# Fitting an antibody to the helical face of a DUF982 protein

How does an antibody cover an oily surface that has charges around its rim? On this DUF982 domain-containing protein, the helices present methionines, leucines and aromatic rings, bordered by amides and mostly acidic side chains. Burying the greasy groups is generally favorable, but any polar group buried along with them needs a replacement for the water it loses.

The target sequence: MNIMPRFSPVRVVRSSTGEIKTVGSADDAWKTLLDDWPADEGNCFMSALLICMEVQLGERSPEEARVAFIDAAMEAGVPLLS

The starting antibody Fv: VH: QVQLQESGPGLVKPSETLSLTCTVSGGSVNNPYLASGWIRQPPGKGLEWIGSIDHSRSTSYNPSLKSRVTISVDTSKNQFSLKMNSMTAADTAVYYCARAAIVPAGRRGGGISYLFDYWGQGTLVTVSS VL: QSALTQPPSVSGAPGQRVAISCTGSSANIGAGNYVHWYQQLPRTAPKLLIYGNSLRPSGVPDRFSGSQSGTSASLVITGLQPEDEADYFCQSYDDSLDAEVFGTGTKVTVL

Modelled complex:
Amino acid sequence: MNIMPRFSPVRVVRSSTGEIKTVGSADDAWKTLLDDWPADEGNCFMSALLICMEVQLGERSPEEARVAFIDAAMEAGVPLLS
Amino acid sequence: QVQLQESGPGLVKPSETLSLTCTVSGGSVNNPYLASGWIRQPPGKGLEWIGSIDHSRSTSYNPSLKSRVTISVDTSKNQFSLKMNSMTAADTAVYYCARAAIVPAGRRGGGISYLFDYWGQGTLVTVSS
Amino acid sequence: QSALTQPPSVSGAPGQRVAISCTGSSANIGAGNYVHWYQQLPRTAPKLLIYGNSLRPSGVPDRFSGSQSGTSASLVITGLQPEDEADYFCQSYDDSLDAEVFGTGTKVTVL
């Protein structure tokens, strides 16, 4: 419940800053999608927000959030490392 | 699985205050990703958003009802509540509580909006003298 | 107060396609605000059907689809089934009212 679900980290590169951000949880992903996402259009963005919220509520597996976040990054053209 | 259940009186006299409680099981009202909302449906009519409250107790109310409505949360009981003053016959409706995901209102991330992903069964409130 | 208008009813035979419009304004759908759809089966609470204009929650059949264009949105049901007989409501945020707004509702009748 208060335990932060974890998944194998995904590293993203912010094209405007070159900063590498490590995303290892649904909470990390949710914050990243809301705070500094370069384009918040498209189905993958909205789907990832909802899936990340549901993972934090224990309603979905952490891997579902990881996949959804990767899909949103690919949709938005956010570079992924590894 | 999360469940929401409304409780309160089914009959309210005109000019009196409606007080309803929503009990949440299988999830927490004190969650930063969620808000708690109240929606009503007059018999044979559509849905009307009353208001919502988030985990920090920030409230949003339908401006058409705001002067009469208070929504509050009790985290120790895992409940949230609706008070609506000065009830009239026009307020006769089925009242639903609902869980809301907090999402962007629009594609460009403007304000926030509430996506109601789980609803209670509803409780009929009749305002009658 | 509803800023989203829907036809009061639509009907179709089993297997057919029906479409439900949700007409808004520049203050809501036309501002780029998302449209969500709810299904309300007879004597039950609404259930989330479509979110973010076109996304289906888990468990919603792919015969339900949503779209948005300009100031309007559409919910399409293909392969209409008897269990689809229900009321359908759209929802969007209205920037001028500072409120969540639901559509006027559409009753789908399966003939």

HC and LC mark the antibody's heavy and light chains, each numbered sequentially. All structures and binding outcomes here are computed, and none has been checked by experiment. We compare each variant with the incumbent, the best design so far.

## CDR-H1 and its neighbors

We begin with HC Y33→P and LC L55→F together. The CDR-H1 tyrosine hydrogen-bonds to target D27 and Q56 and lies against W30, M53 and Q56. The CDR-L2 leucine touches target N43, M46 and S47. Predicted binding is much weaker, and the model cannot place the antibody reliably. Proline removes both the aromatic ring and its hydroxyl, a plausible cause, but we cannot separate the two substitutions.

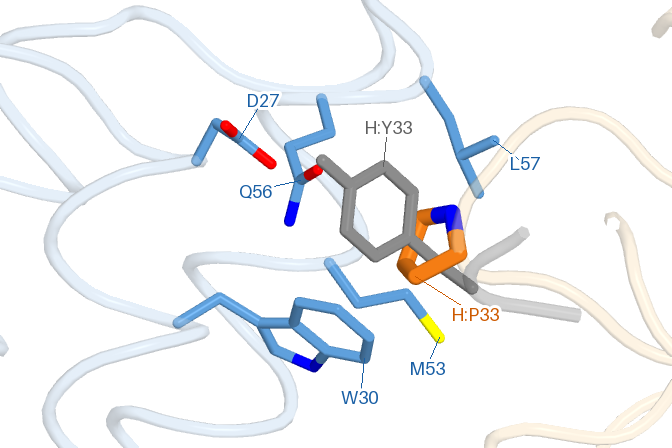
HC Y33→P near target D27, W30, M53, Q56 and L57, with the old side chain gray, the new one orange and target residues blue. Only one of the repeated predictions is pictured each time, with dashes for its possible hydrogen bonds; a bond that most other predictions lack is treated as absent in the text.

HC N31→W changes a CDR-H1 asparagine that rests on target L57. By the model, this variant is less likely to bind. Tryptophan still reaches only L57, so its extra bulk seems to buy nothing.

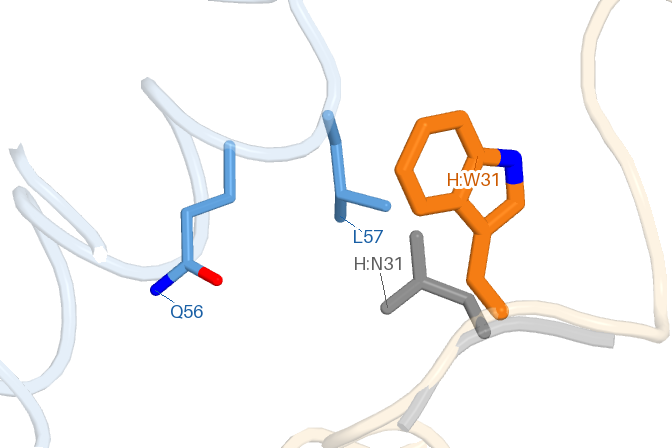
HC N31→W beside target Q56 and L57.

Next door, HC P32→E replaces a proline that just grazes target W30. Predicted binding is stronger, and this becomes the incumbent. The local contacts do not explain why, since the glutamate sits near the like charge of target D27. A distant hydrogen bond appears between LC S58 and target R60, so the antibody may settle a little differently.

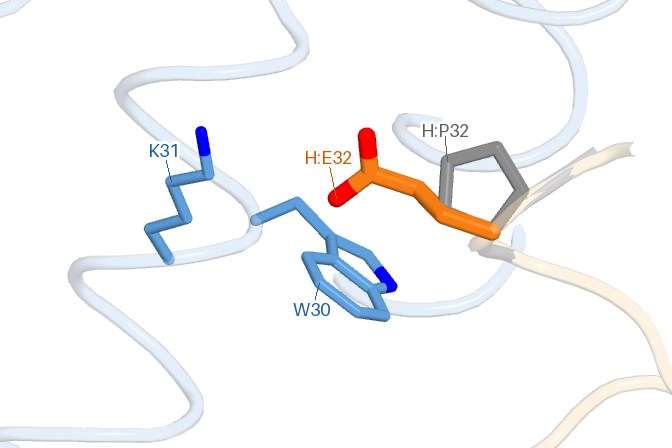
HC P32→E with target W30 and K31.

## The hydrophobic middle

In CDR-H3, HC P104→L alters a proline nestled against target L34, F45 and L49. The model predicts weaker binding. Leucine keeps the first two partners but misses L49. Elsewhere, HC Y33 gains packing against target D27, while HC A101 leaves target M53 and the bond to target R60 disappears. Proline's compact ring may fit this spot better, or help shape the loop.

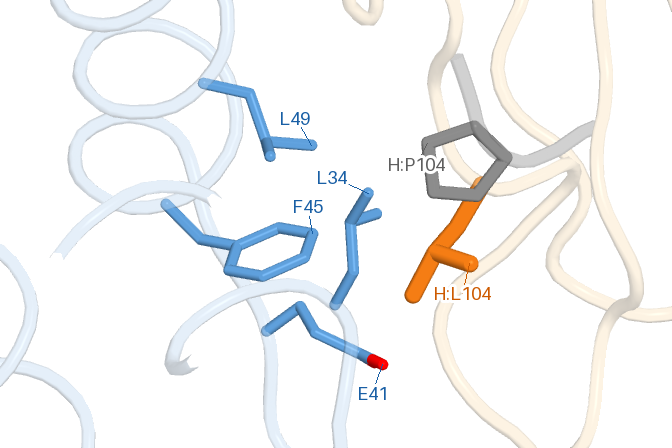
HC P104→L among target L34, E41, F45 and L49.

Now we pair HC L34→K with LC Y51→T. The CDR-H1 leucine touches target L57, and the framework tyrosine covers target M46 and L50. This variant is far less likely to bind, by the model, and has no dependable bound arrangement. Either a charge beside leucine or the loss of a broad ring could be responsible.

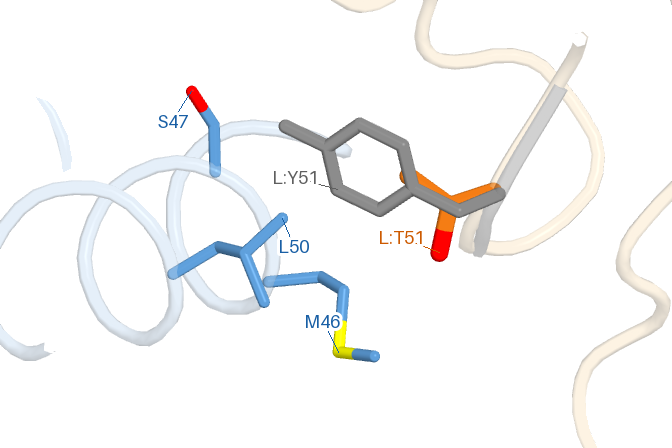
LC Y51→T, with the variant laid onto the earlier design's pose, near target M46, S47 and L50.

HC L115→R changes the CDR-H3 leucine that meets target L50. Predicted binding becomes much weaker, with no trustworthy structure of the complex. Presumably a long, charged side chain is hard to accommodate where two leucines meet.

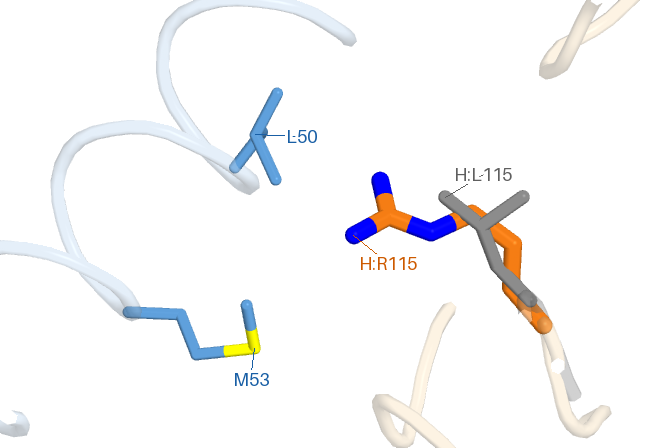
HC L115→R near target L50 and M53.

LC G52→F puts a ring on a CDR-L2 glycine that only brushes target N43 and M46. The model finds binding far less likely and settles on no clear orientation. There may be no room for a ring, or the loop may need the backbone angles that glycine allows.

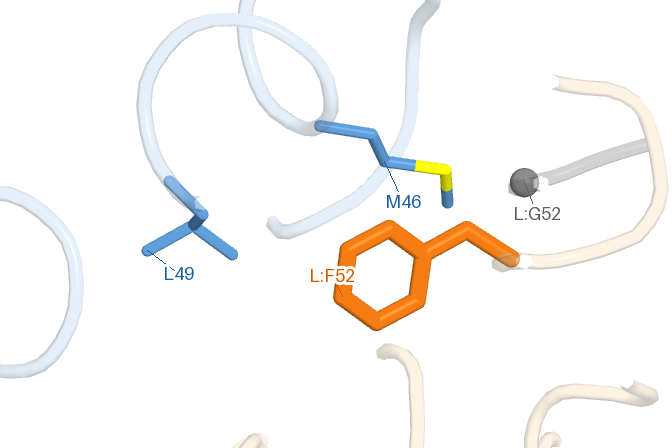
LC G52→F beside target M46 and L49.

## The aromatic position in CDR-H1

HC Y33→F removes just the hydroxyl from the tyrosine that bonds to target D27 and Q56 and leans on W30 and M53. Predicted binding is much weaker. The ring still packs well, now reaching target D27 and C52 too, but both hydrogen bonds vanish, as does the distant one to target R60. Packing alone apparently cannot make up for leaving those polar groups without their partner.

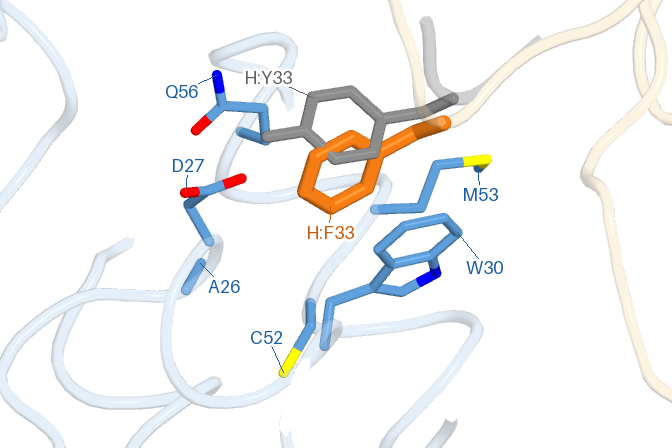
HC Y33→F amid target A26, D27, W30, C52, M53 and Q56.

What about HC Y33→W, starting from the same tyrosine and its two bonds? Predicted binding is weaker, though the drop is smaller than with phenylalanine. Tryptophan preserves the packing and the bond to target D27 but loses the bond to Q56. The order of tyrosine, tryptophan and phenylalanine suggests that each hydrogen bond matters.

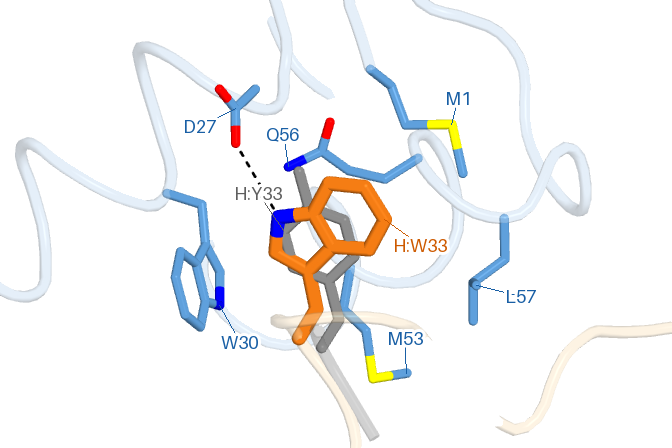
HC Y33→W with target M1, D27, W30, M53, Q56 and L57.

## Around target M46

Here we combine HC P104→V with LC Y34→W. The proline contacts target L34, F45 and L49, while the CDR-L1 tyrosine touches target M46. Predicted binding is essentially unchanged, so the incumbent stays. Valine retains only target F45, and HC A101 slips off target M53. Meanwhile, tryptophan extends to target E41 and G42, and the backbone at HC R107 and G109 hydrogen-bonds to that E41. Gains and losses may cancel.

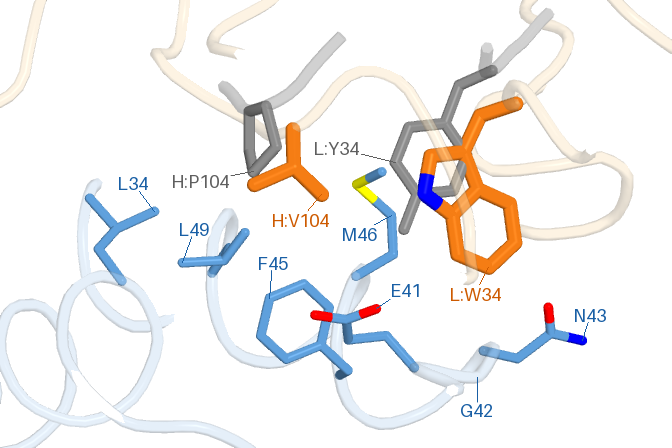
HC P104→V and LC Y34→W with target L34, E41, G42, N43, F45, M46 and L49.

HC V103→E and LC Y51→R come together. Both original residues lie on target M46, and the tyrosine also meets target L50. Binding is far less likely, by the model, which offers no credible placement. Two charges against a greasy patch are probably costly, though their shares are unknown.

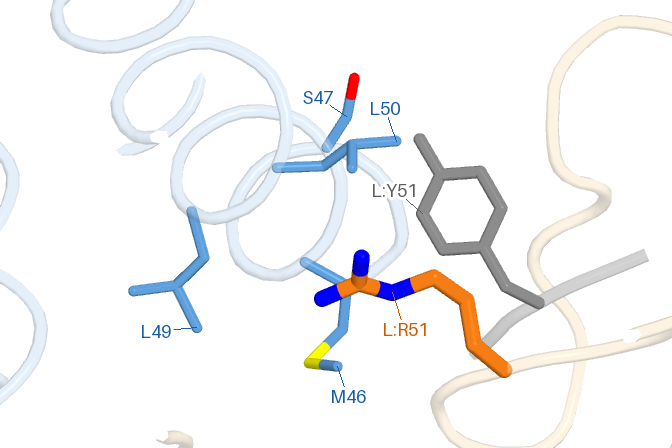
LC Y51→R near target M46, S47, L49 and L50.

LC Y51→F trims the hydroxyl from that same ring over target M46 and L50. The result is weaker predicted binding. Phenylalanine keeps both contacts, so they leave the preference for tyrosine unexplained.

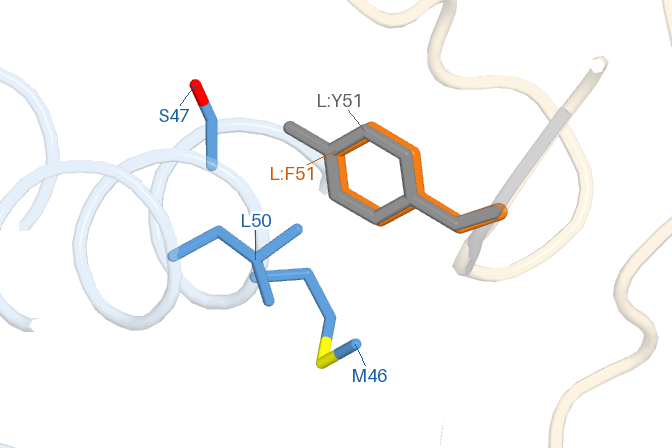
LC Y51→F against target M46, S47 and L50.

## The rim at CDR-L2

LC L55→N swaps the leucine touching target N43, M46 and S47 for an amide of similar size. By the model, the variant is more likely to bind, and it takes over as incumbent, carrying HC E32 along. Asparagine gives up packing on target M46 and S47 but hydrogen-bonds to the backbone of N43. The LC S58 bond to target R60 is lost. This edge seems to value a polar partner over extra hydrophobic cover.

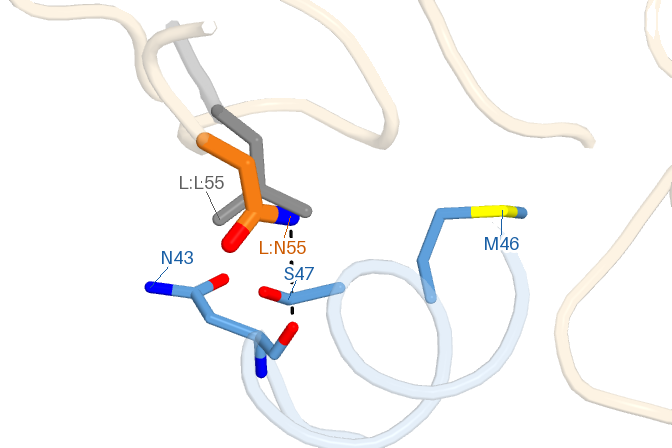
LC L55→N with target N43, M46 and S47.

LC N55→S shortens the asparagine that now touches target N43 and bonds to its backbone. Predicted binding holds about level, and we keep asparagine. Serine preserves the backbone bond and trades packing on target N43 for a hydrogen bond to S47. The shared backbone bond is plausibly what counts.

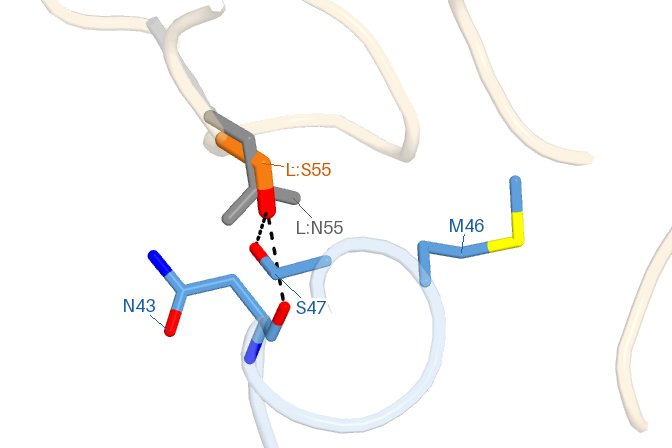
LC N55→S with target N43, M46 and S47.

Now take HC N31→S with LC S58→D. The asparagine rests on target L57, and the CDR-L2 serine is only just in reach of target R60. Predicted binding is stronger, making this the incumbent. LC D58 forms a salt bridge with target R60, while HC S31 scarcely meets target L57. The charge pair is an appealing explanation, but neither substitution is tested alone.

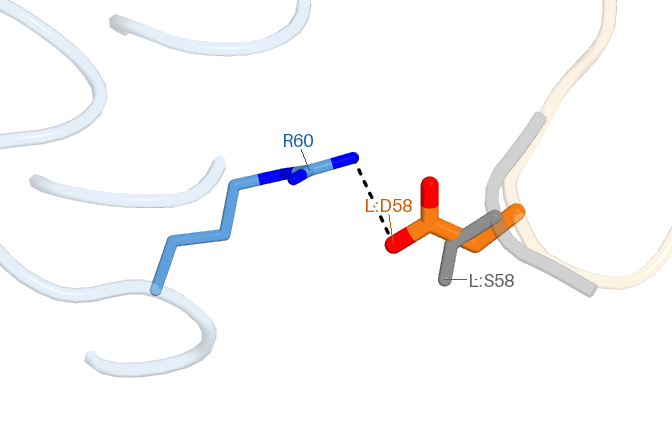
LC S58→D beside target R60.

## The whole interface

The best design overall carries HC N31→S, HC P32→E, LC L55→N and LC S58→D. Its predicted binding is much stronger than the starting antibody's, and its interface is modelled with confidence.

Its sequence: VH: QVQLQESGPGLVKPSETLSLTCTVSGGSVNSEYLASGWIRQPPGKGLEWIGSIDHSRSTSYNPSLKSRVTISVDTSKNQFSLKMNSMTAADTAVYYCARAAIVPAGRRGGGISYLFDYWGQGTLVTVSS VL: QSALTQPPSVSGAPGQRVAISCTGSSANIGAGNYVHWYQQLPRTAPKLLIYGNSNRPDGVPDRFSGSQSGTSASLVITGLQPEDEADYFCQSYDDSLDAEVFGTGTKVTVL

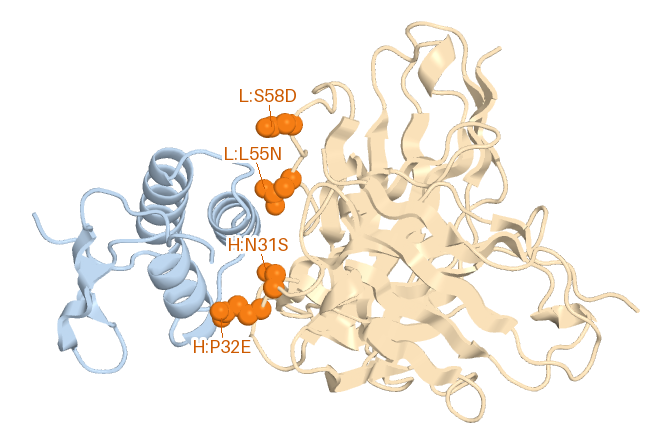
The final complex, with the target pale blue, the antibody pale orange and side chains that differ from the start as orange spheres.

So what does this target want? The predictions favor tyrosine at HC 33, where a ring covers target W30 and M53 while a hydroxyl serves D27 and Q56. They favor an uncharged middle, with HC P104 against target L34, F45 and L49, HC L115 on target L50, and LC Y51 across target M46 and L50. HC L34 and V103 add hydrophobic cover, though their roles are not isolated.

At the rim, the predictions favor asparagine or serine at LC 55 to bond with the backbone of target N43, and glutamate over proline at HC 32 for reasons that remain unclear. The best design also has serine at HC 31 and pairs LC D58 with target R60 and HC R99 with target E59. By the model, avoid charges on the hydrophobic patch, bulky rings at HC 31 or LC 52, and removal of the hydroxyl from HC Y33 or LC Y51.